The binder covers a face of strands and adjoining loops on a DUF5348 domain-containing protein from Bacillaceae, where aromatic side chains lie among charged ones. It is a nanobody, numbered sequentially along its chain and not by an antibody scheme.

Target: MGDLLSLLTEYRHRQVVVNFYEEDELVARDGFFFDGIERSDGLLSFIKDGRIRWSIRLDDYPSYEIVHDFPRRYRFYGQHRAVELYFPS

Starting design: QVKLEESGGGLVQAGGSLRLSCAASERASRLLAMAWFRQAPGAEREFVAVIYTGDGFTYYADSVKGRFTISRDNAKVTVYLQMNNLKREDTAVYFCAVEKPVREGGLLKLKIYWGQGTQVTVSS

The predicted pose of the binder on its target:
């Protein structure tokens, strides 16, 4: 997890696209800029201007993947849900 | 479990065009994304383009923007790469890839399946 946080922090001030998957479908997409990342109280939180812009509860996603063959993608996996962070630039 | 077959590669002069095709060998019920990658001799495989099957969103590597177009047929089982204004730097083996949700170890995973590749050679 610490290595993942360090990697994601390198994308500060860049756009992140969040893809939400339930079962076998993409059910939502979000996009935002951030200037910090915090891990606290079981949450991984993306911060913009001192406020939480987006967060994920780590207990709901017991596995993660740094996707090497499909660059700038980072995935969190749960039982019925998956979340992908994608950095288009 | 998903088999991919690329076609359309070949030898072309600089400035020319080629259209690559990739057909899924089975009617996979849910492909989330279809993509092209390429690998030149001595280089790492690099991303070229992706199309998401749900909303049709596309994204391209900077090196091919404006010259390459990714698309798919209405049945959503074949993906194409139209390559225009080809340059020597575009010489590579081009790989089709698809992304499919699968269950592994009680988790919903997103797996990438790869084709065998098709050679594109751009001569000056």
């Amino acid at each position: 997890m610490g290595d993942l946080l360090s990697l994601l922090t390198e994308y500060r001030h860049r756009q992140v696209v969040v893809n939400f998957y339930e079962e076998d479908e993409l059910v939502a997409r979000d996009g935002f800029f951030f200037d910090g990342i915090e891990r606290s109280d079981g949450l991984l939180s993306f911060i913009k201007d001192g406020r939480i812009r987006w967060s994920i509860r780590l207990d709901d996603y017991p596995s993660y993947e740094i996707v090497h063959d499909f660059p700038r993608r980072y995935r969190f996996y749960g039982q019925h849900r998956a979340v992908e962070l994608y950095f288009p630039s | 479990q998903v088999k991919l077959e690329e076609s359309g590669g070949g030898l072309v002069q600089a400035g020319g065009s080629l259209r690559l095709s990739c057909a899924a060998s089975e009617r996979a019920s849910r492909l989330l994304a279809m993509a092209w990658f390429r690998q030149a001799p001595g280089a790492e495989r690099e991303f070229v383009a992706v199309i998401y099957t749900g909303d049709g969103f596309t994204y391209y590597a900077d090196s091919v923007k404006g010259r390459f177009t990714i698309s798919r047929d209405n049945a959503k089982v074949t993906v194409y790469l139209q390559m225009n204004n080809l340059k020597r730097e575009d010489t590579a083996v081009y790989f089709c890839a698809v992304e499919k949700p699968v269950r592994e170890g009680g988790l919903l995973k997103l797996k990438i399946y790869w084709g065998q590749g098709t050679q594109v050679t751009v001569s000056s």

All structures and outcomes here are computed, not measured. Each trial edits the incumbent, the best design so far, and is compared with it. Edited residues are the binder's, and the residues they touch are the target's.

In trial 1, what follows from tyrosine 52 to phenylalanine and leucine 108 to alanine? Tyr52 in CDR2 hydrogen-bonds to Arg73. Leu108 in CDR3 lies against Glu23, His80 and Arg81 and pairs backbones with Gly78.

Result: Predicted affinity falls sharply, and no reliable complex emerges. Losing the hydroxyl, the leucine's bulk or both may be responsible.

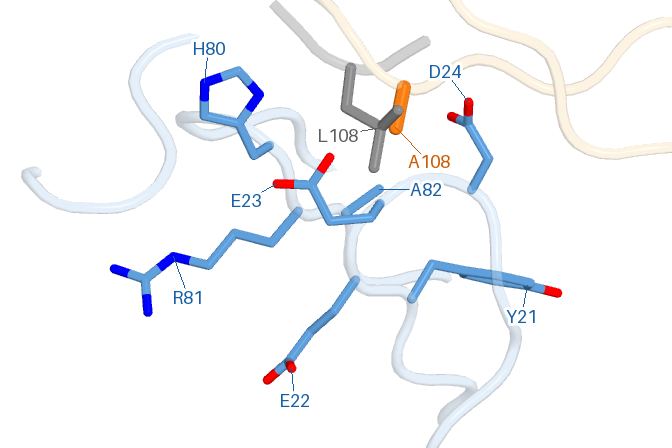
Leucine 108 to alanine near the target's Glu23, His80 and Arg81, with the old side chain gray, the new one orange and target residues blue. Only one of the repeated predictions is pictured each time, with dashes for its possible hydrogen bonds; the text goes by what most predictions agree on, which may be fewer bonds.

Trial 2 combines tyrosine 52 to phenylalanine, arginine 103 to lysine, leucine 108 to isoleucine and isoleucine 112 to leucine. Arg103 hydrogen-bonds to His80 and the Gln79 backbone, and Ile112 touches Phe70. What do these conservative swaps do?

Result: They are predicted to impair binding severely, leaving the pose uncertain. The missing hydroxyl is again one suspect among several.

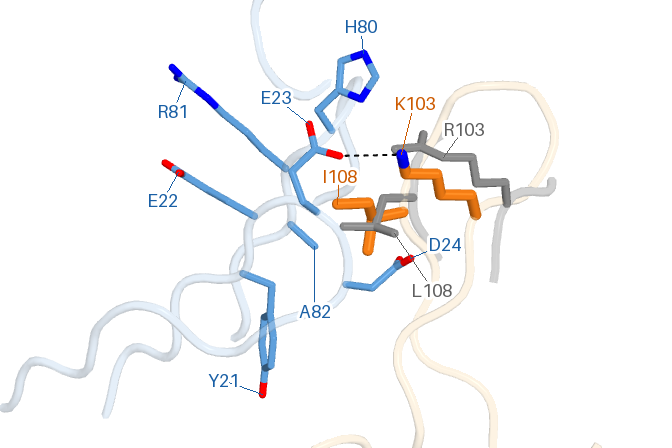
Leucine 108 to isoleucine and arginine 103 to lysine near the target's Glu23, His80 and Arg81.

How does trial 3 fare with leucine 32 to phenylalanine and isoleucine 112 to valine? Leu32 in CDR1 rests on Tyr21, and Ile112 on Phe70.

Result: Predicted affinity falls. With no dependable pose, crowding at 32 and thinner packing at 112 remain guesses.

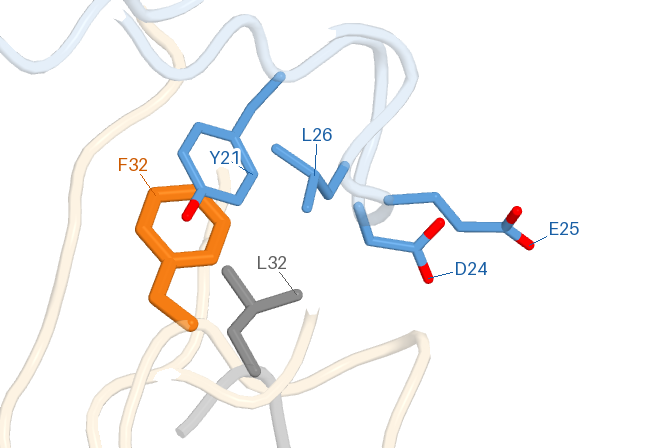
Leucine 32 to phenylalanine beside the target's Tyr21, Asp24, Glu25 and Leu26.

What if trial 4 changes proline 101 to alanine, glycine 105 to aspartate, lysine 109 to arginine and leucine 110 to proline? Pro101 touches Asp24, Gly105 nothing steadily, and Lys109 Tyr77. Leu110 meets Tyr21, Arg75 and Tyr77, and its backbone hydrogen-bonds to Arg75.

Result: Predicted affinity drops steeply, with no trustworthy placement. Proline lacks an amide hydrogen and restricts the backbone, which may disrupt the contact at 110.

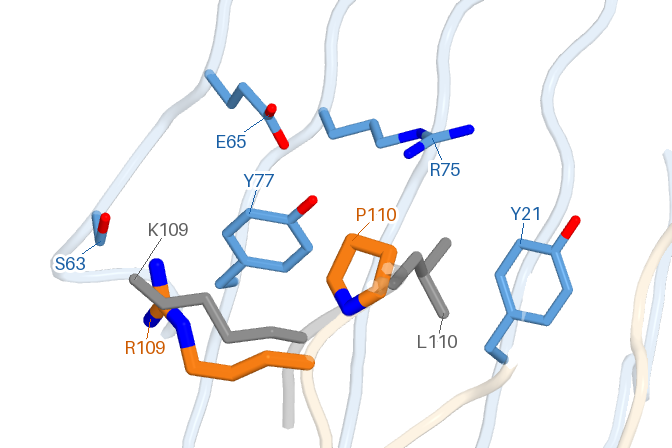
Leucine 110 to proline and lysine 109 to arginine, overlaid on the earlier pose near the target's Tyr21, Arg75 and Tyr77.

Trial 5 makes arginine 30 to serine and glutamate 99 to methionine. Arg30 forms a salt bridge with Asp24, and Glu99 with Arg75, despite the like charge of Glu84 nearby. What happens without these charges?

Result: Binding is predicted to suffer greatly, and the pose is unresolved. Either salt bridge could matter.

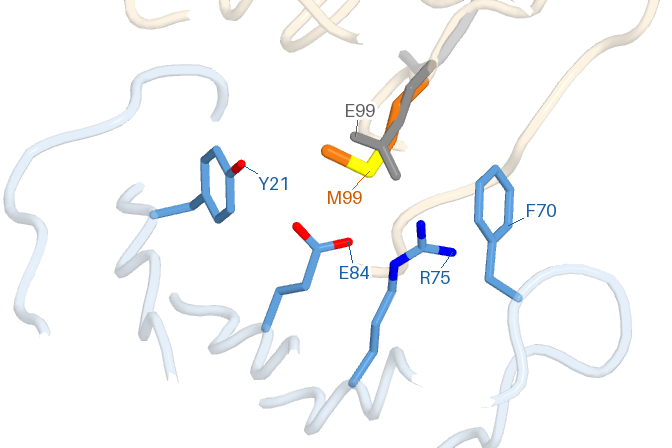
Glutamate 99 to methionine among the target's Tyr21, Phe70, Arg75 and Glu84.

What does trial 6 do with proline 101 to alanine alone, at the contact with Asp24?

Result: The edit is predicted to improve binding and joins the incumbent. Ala101 still touches Asp24, and the binder's Tyr52 gains packing against Leu26. Removing the ring may let the loops settle more comfortably.

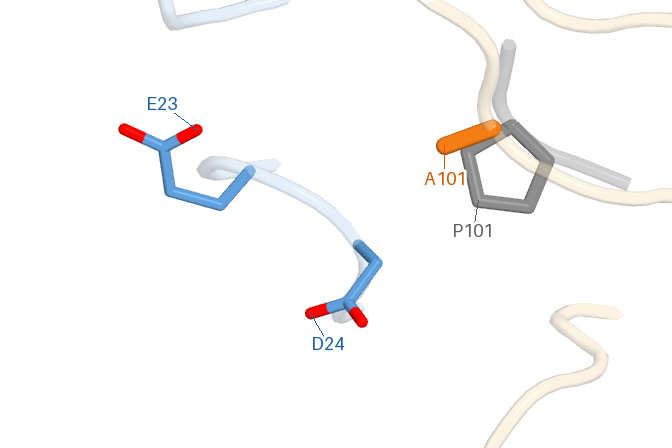
Proline 101 to alanine beside the target's Glu23 and Asp24.

In trial 7, what comes of glutamate 99 to tryptophan and leucine 107 to tyrosine? Glu99 pairs with Arg75, and Leu107 sits against Pro62 and Gly78.

Result: Predicted affinity plunges, and no convincing complex forms. The lost charge or the added bulk could explain it.

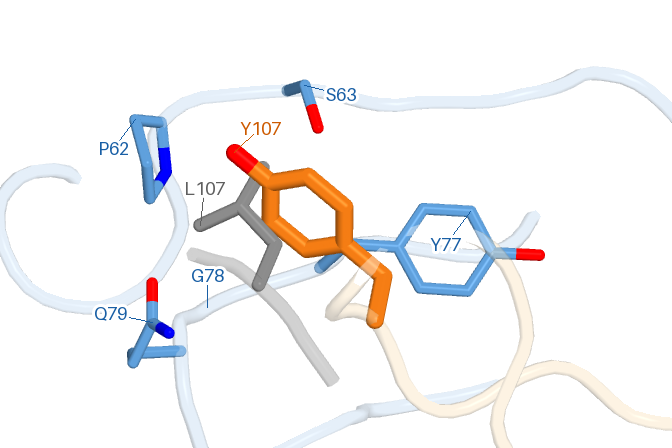
Leucine 107 to tyrosine near the target's Pro62, Tyr77 and Gly78.

Trial 8 changes glycine 54 to arginine, at a CDR2 position with no steady contact. What does a long, positive side chain do here?

Result: It is predicted to impair binding greatly. Arg54 forms a salt bridge with Glu25, but the binder's Phe37 and Ile112 lose Phe70, and its Tyr52 loses a hydrogen bond to Glu84. In this design, the new pairing seems to come with a costly shift.

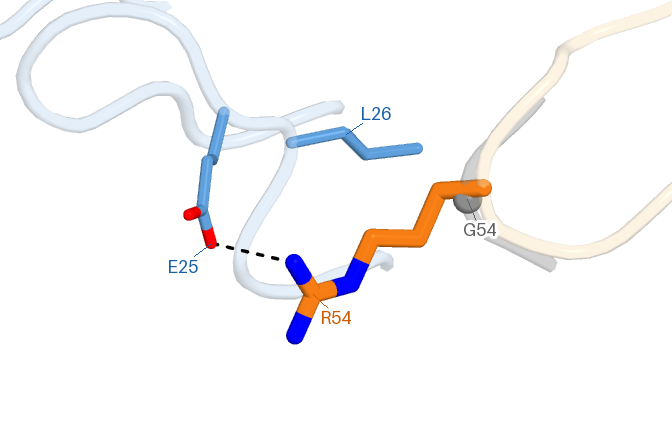
Glycine 54 to arginine beside the target's Glu25 and Leu26.

What follows in trial 9 from phenylalanine 57 to aspartate, glutamate 99 to glycine, leucine 107 to histidine and leucine 108 to tyrosine? Phe57 lies against Arg29, Glu99 pairs with Arg75, and the leucines cover Pro62, Gly78, Glu23, His80 and Arg81.

Result: Predicted affinity falls a long way. No firm pose is available to separate the causes.

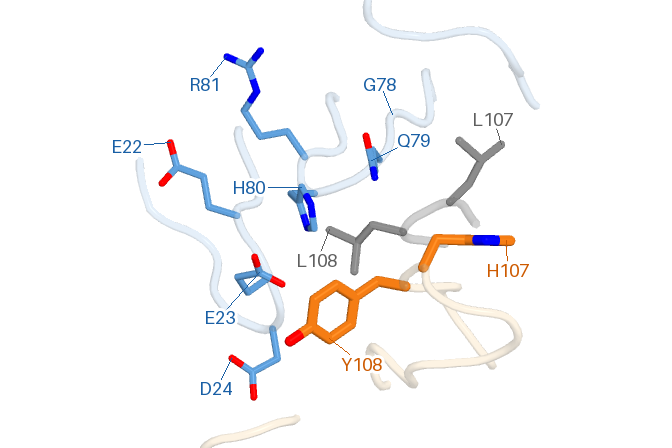
Leucine 108 to tyrosine and leucine 107 to histidine, overlaid on the earlier pose near the target's Glu23, Gly78, His80 and Arg81.

Trial 10 joins glycine 54 to arginine with glutamate 104 to serine, leucine 110 to isoleucine and isoleucine 112 to leucine. Gly54 and Glu104 have no steady partners, Leu110 meets Tyr21, Arg75 and Tyr77, and Ile112 meets Phe70. How does the combination fare?

Result: Predicted affinity rises, and all four edits are carried forward. Arg54 pairs with Glu25 and hydrogen-bonds to the Leu26 backbone, Ser104 stays free, Ile110 keeps the same neighbours, and Leu112 adds Asp69. The binder's Tyr59 also packs against Arg73. The accompanying edits may accommodate the arginine, but none can be credited individually.

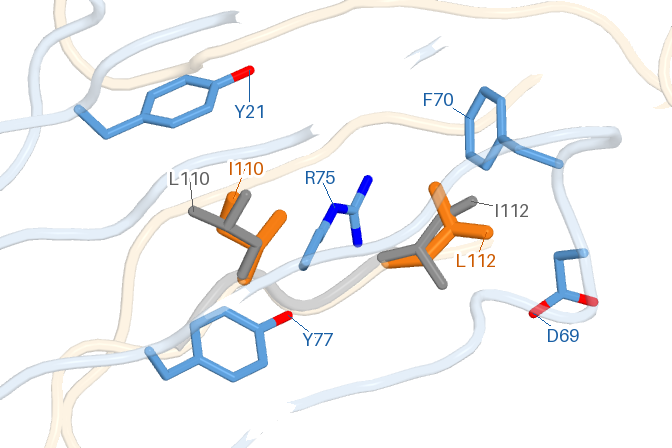
Leucine 110 to isoleucine and isoleucine 112 to leucine against the target's Tyr21, Asp69, Phe70, Arg75 and Tyr77.

In trial 11, what is the effect of aspartate 55 to serine, where Asp55 forms a salt bridge with Arg29?

Result: Predicted affinity falls sharply. Ser55 only grazes Leu26. The binder's Lys109 gains a hydrogen bond to Ser63, but its Tyr52 and Arg54 lose theirs to Asn19 and Leu26. The salt bridge probably helps hold CDR2 in place.

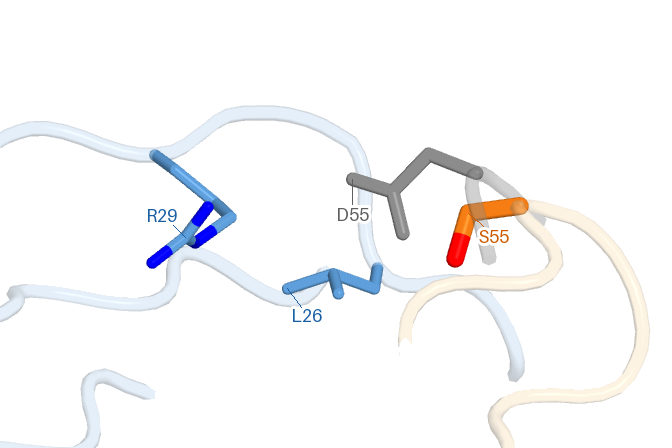
Aspartate 55 to serine near the target's Leu26 and Arg29.

Neither edited position in trial 12 touches the target steadily. What do leucine 31 to isoleucine and threonine 58 to alanine do?

Result: They are predicted to improve binding, and both enter the incumbent. Neither makes a lasting contact, and the binder's Tyr59 loses its packing against Arg73, so the contacts do not explain the gain.

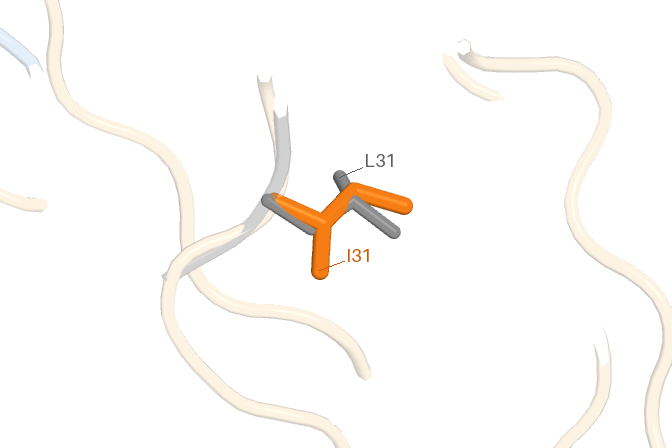
Leucine 31 to isoleucine, with no target residue close enough to draw.

What happens in trial 13 with arginine 54 to leucine and leucine 107 to glycine? Arg54 now lies along Leu26 and hydrogen-bonds to its backbone, while Leu107 covers Pro62 and Gly78.

Result: Predicted affinity declines. Leu54 keeps only the packing, and Gly107 just brushes Gln79. The binder's Ile110 gains a backbone hydrogen bond to Tyr77, but its Leu108 loses Glu23. The losses apparently outweigh that bond.

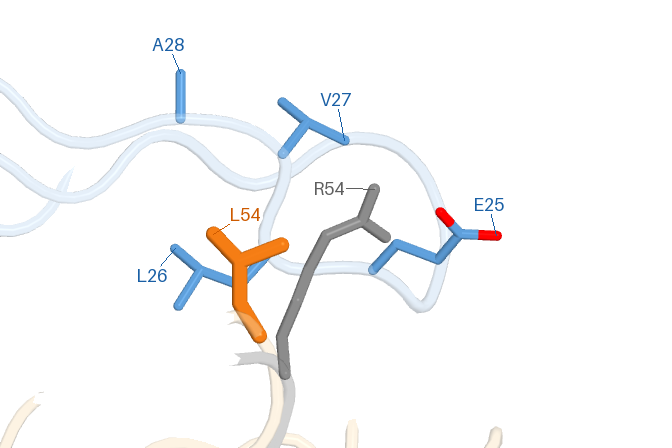
Arginine 54 to leucine beside the target's Glu25 and Leu26.

Trial 14 makes serine 29 to tyrosine, tyrosine 52 to histidine, arginine 54 to serine and tyrosine 59 to aspartate. Ser29 is free, Tyr52 hydrogen-bonds to Asn19, Arg73 and Glu84, Arg54 holds Leu26, and Tyr59 engages Arg73 and Tyr86. What is the net effect?

Result: The set is predicted to impair binding. Asp59 hydrogen-bonds to Tyr86, and the binder's Asp62 to Ser89, but the other new residues make only glancing contact. Histidine may be too short for the tyrosine's network.

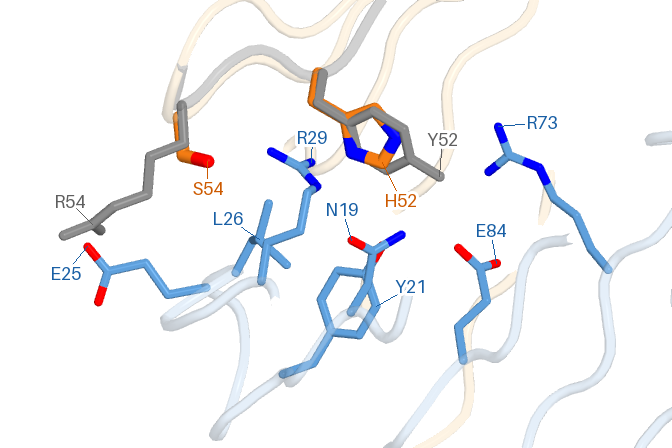
Tyrosine 52 to histidine and arginine 54 to serine near the target's Asn19, Leu26, Arg73 and Glu84.

How does trial 15 fare with leucine 32 to phenylalanine and aspartate 55 to histidine? Leu32 touches Tyr21 and Glu25, and Asp55 pairs with Arg29.

Result: Predicted affinity drops steeply. Phe32 adds Asp24, and His55 hydrogen-bonds to Asn19 and lies against Leu26 and Arg29. However, the binder's Tyr52 loses its bond to Asn19, and its Tyr59 and Glu99 lose theirs to Arg73. As with serine, the missing charge at 55 is a plausible cause.

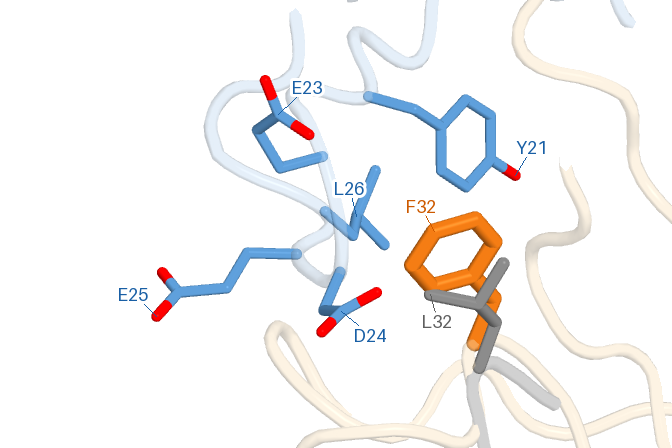
Leucine 32 to phenylalanine against the target's Tyr21, Asp24 and Glu25.

What about phenylalanine 57 to leucine and leucine 107 to serine in trial 16? Phe57 rests on Arg29, and Leu107 on Pro62 and Gly78.

Result: Binding is predicted to be greatly impaired. Leu57 still meets Arg29, Ser107 only skims Tyr77, Gly78 and Gln79, and the binder's Tyr59 and Glu99 lose their bonds to Arg73. Reduced packing may loosen the whole interface.

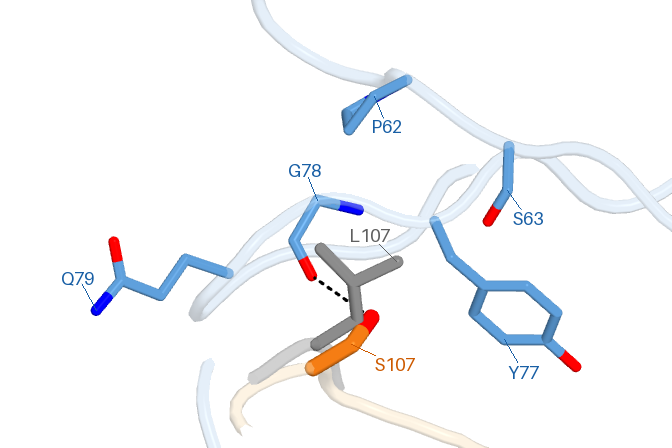
Leucine 107 to serine near the target's Pro62, Tyr77, Gly78 and Gln79.

Trial 17 brings alanine 33 to proline, arginine 54 to serine, isoleucine 110 to phenylalanine and leucine 112 to isoleucine. Ala33 is free, Arg54 holds Leu26, Ile110 meets Tyr21, Arg75 and Tyr77, and Leu112 meets Asp69 and Phe70. What results?

Result: Predicted affinity falls heavily. Phe110 adds Ala82, Ile112 keeps its partners, and the binder's Arg103 pairs with Glu23. Yet Ser54 scarcely reaches the target, and the binder's Leu32 and Tyr52 lose packing. Pro33, itself without steady contacts, might distort CDR1.

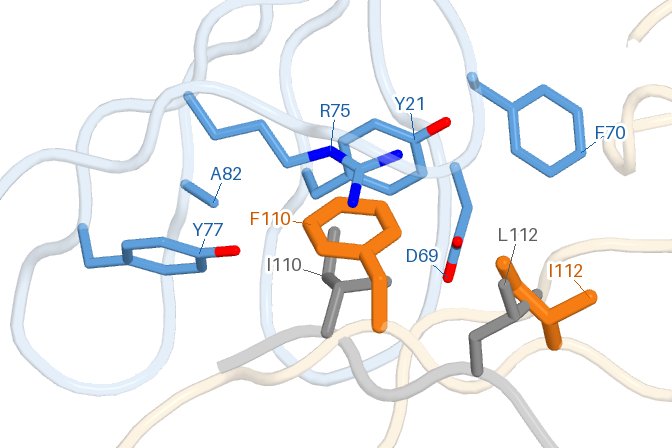
Isoleucine 110 to phenylalanine and leucine 112 to isoleucine near the target's Tyr21, Phe70, Tyr77 and Ala82.

In trial 18, what comes of leucine 32 to proline, tyrosine 59 to threonine, leucine 107 to methionine and leucine 112 to serine? Leu32 touches Tyr21 and Glu25, Tyr59 Arg73 and Tyr86, Leu107 Pro62 and Gly78, and Leu112 Asp69 and Phe70.

Result: The edits are predicted to impair binding severely. Pro32 trades Glu25 for Leu26, and Met107 adds Gln79, but Thr59 loses Arg73 and Ser112 has no steady contact. The binder's Tyr52 also loses Glu84. Uncovering Phe70 may contribute.

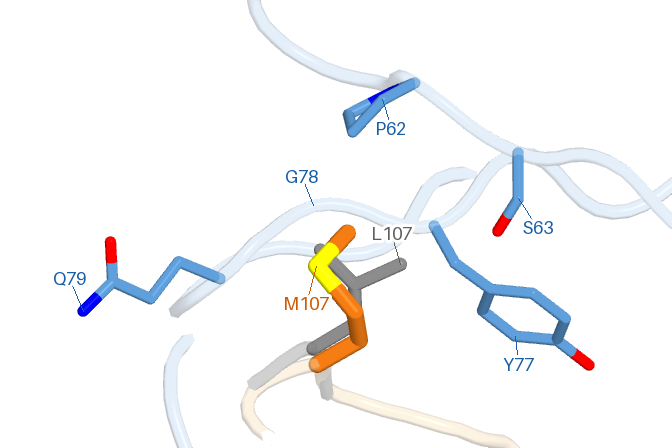
Leucine 107 to methionine near the target's Pro62, Gly78 and Gln79.

The best design overall comes from trial 12 and retains the edits of trials 6 and 10. Its interface is confidently modelled, and its predicted affinity is far above that of the start.

Final design: QVKLEESGGGLVQAGGSLRLSCAASERASRILAMAWFRQAPGAEREFVAVIYTRDGFAYYADSVKGRFTISRDNAKVTVYLQMNNLKREDTAVYFCAVEKAVRSGGLLKIKLYWGQGTQVTVSS

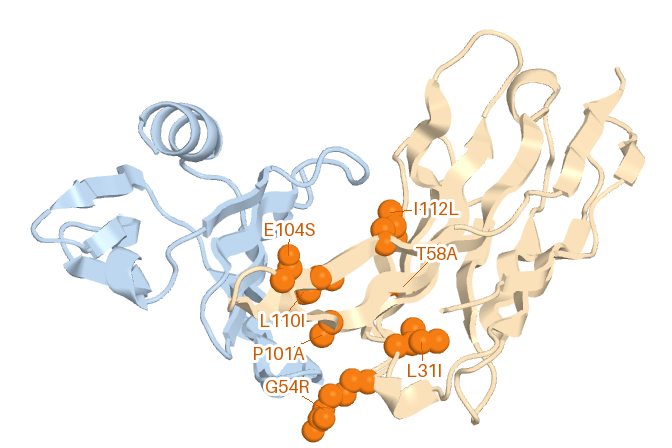
The final complex, with the target pale blue, the binder pale orange and side chains that differ from the start as orange spheres.

For this target, the predictions favor a polar network bordered by hydrophobic packing. The binder's Asp55 supplies a negative charge for the target's Arg29, and its Glu99 does so for Arg73 and Arg75. Tyrosines at binder positions 52 and 59 hydrogen-bond to Arg73, with Tyr52 also reaching Asn19 and Glu84. The binder's Leu32, Leu107, Leu108, Ile110 and Leu112 provide medium-sized aliphatic side chains against the target's Tyr21, Pro62, His80, Tyr77 and Phe70, respectively. Its framework Phe37 and Phe47 help cover Phe70.

The predictions also favor alanine over proline at binder position 101, and accept arginine at 54 only alongside other edits. They argue against removing the charge at 55 and, less certainly because those edits came in groups, against replacing Glu99 or Tyr52, or putting aromatic or very small residues in the aliphatic positions. A new contact is worth judging by what the rest of the interface gives up for it.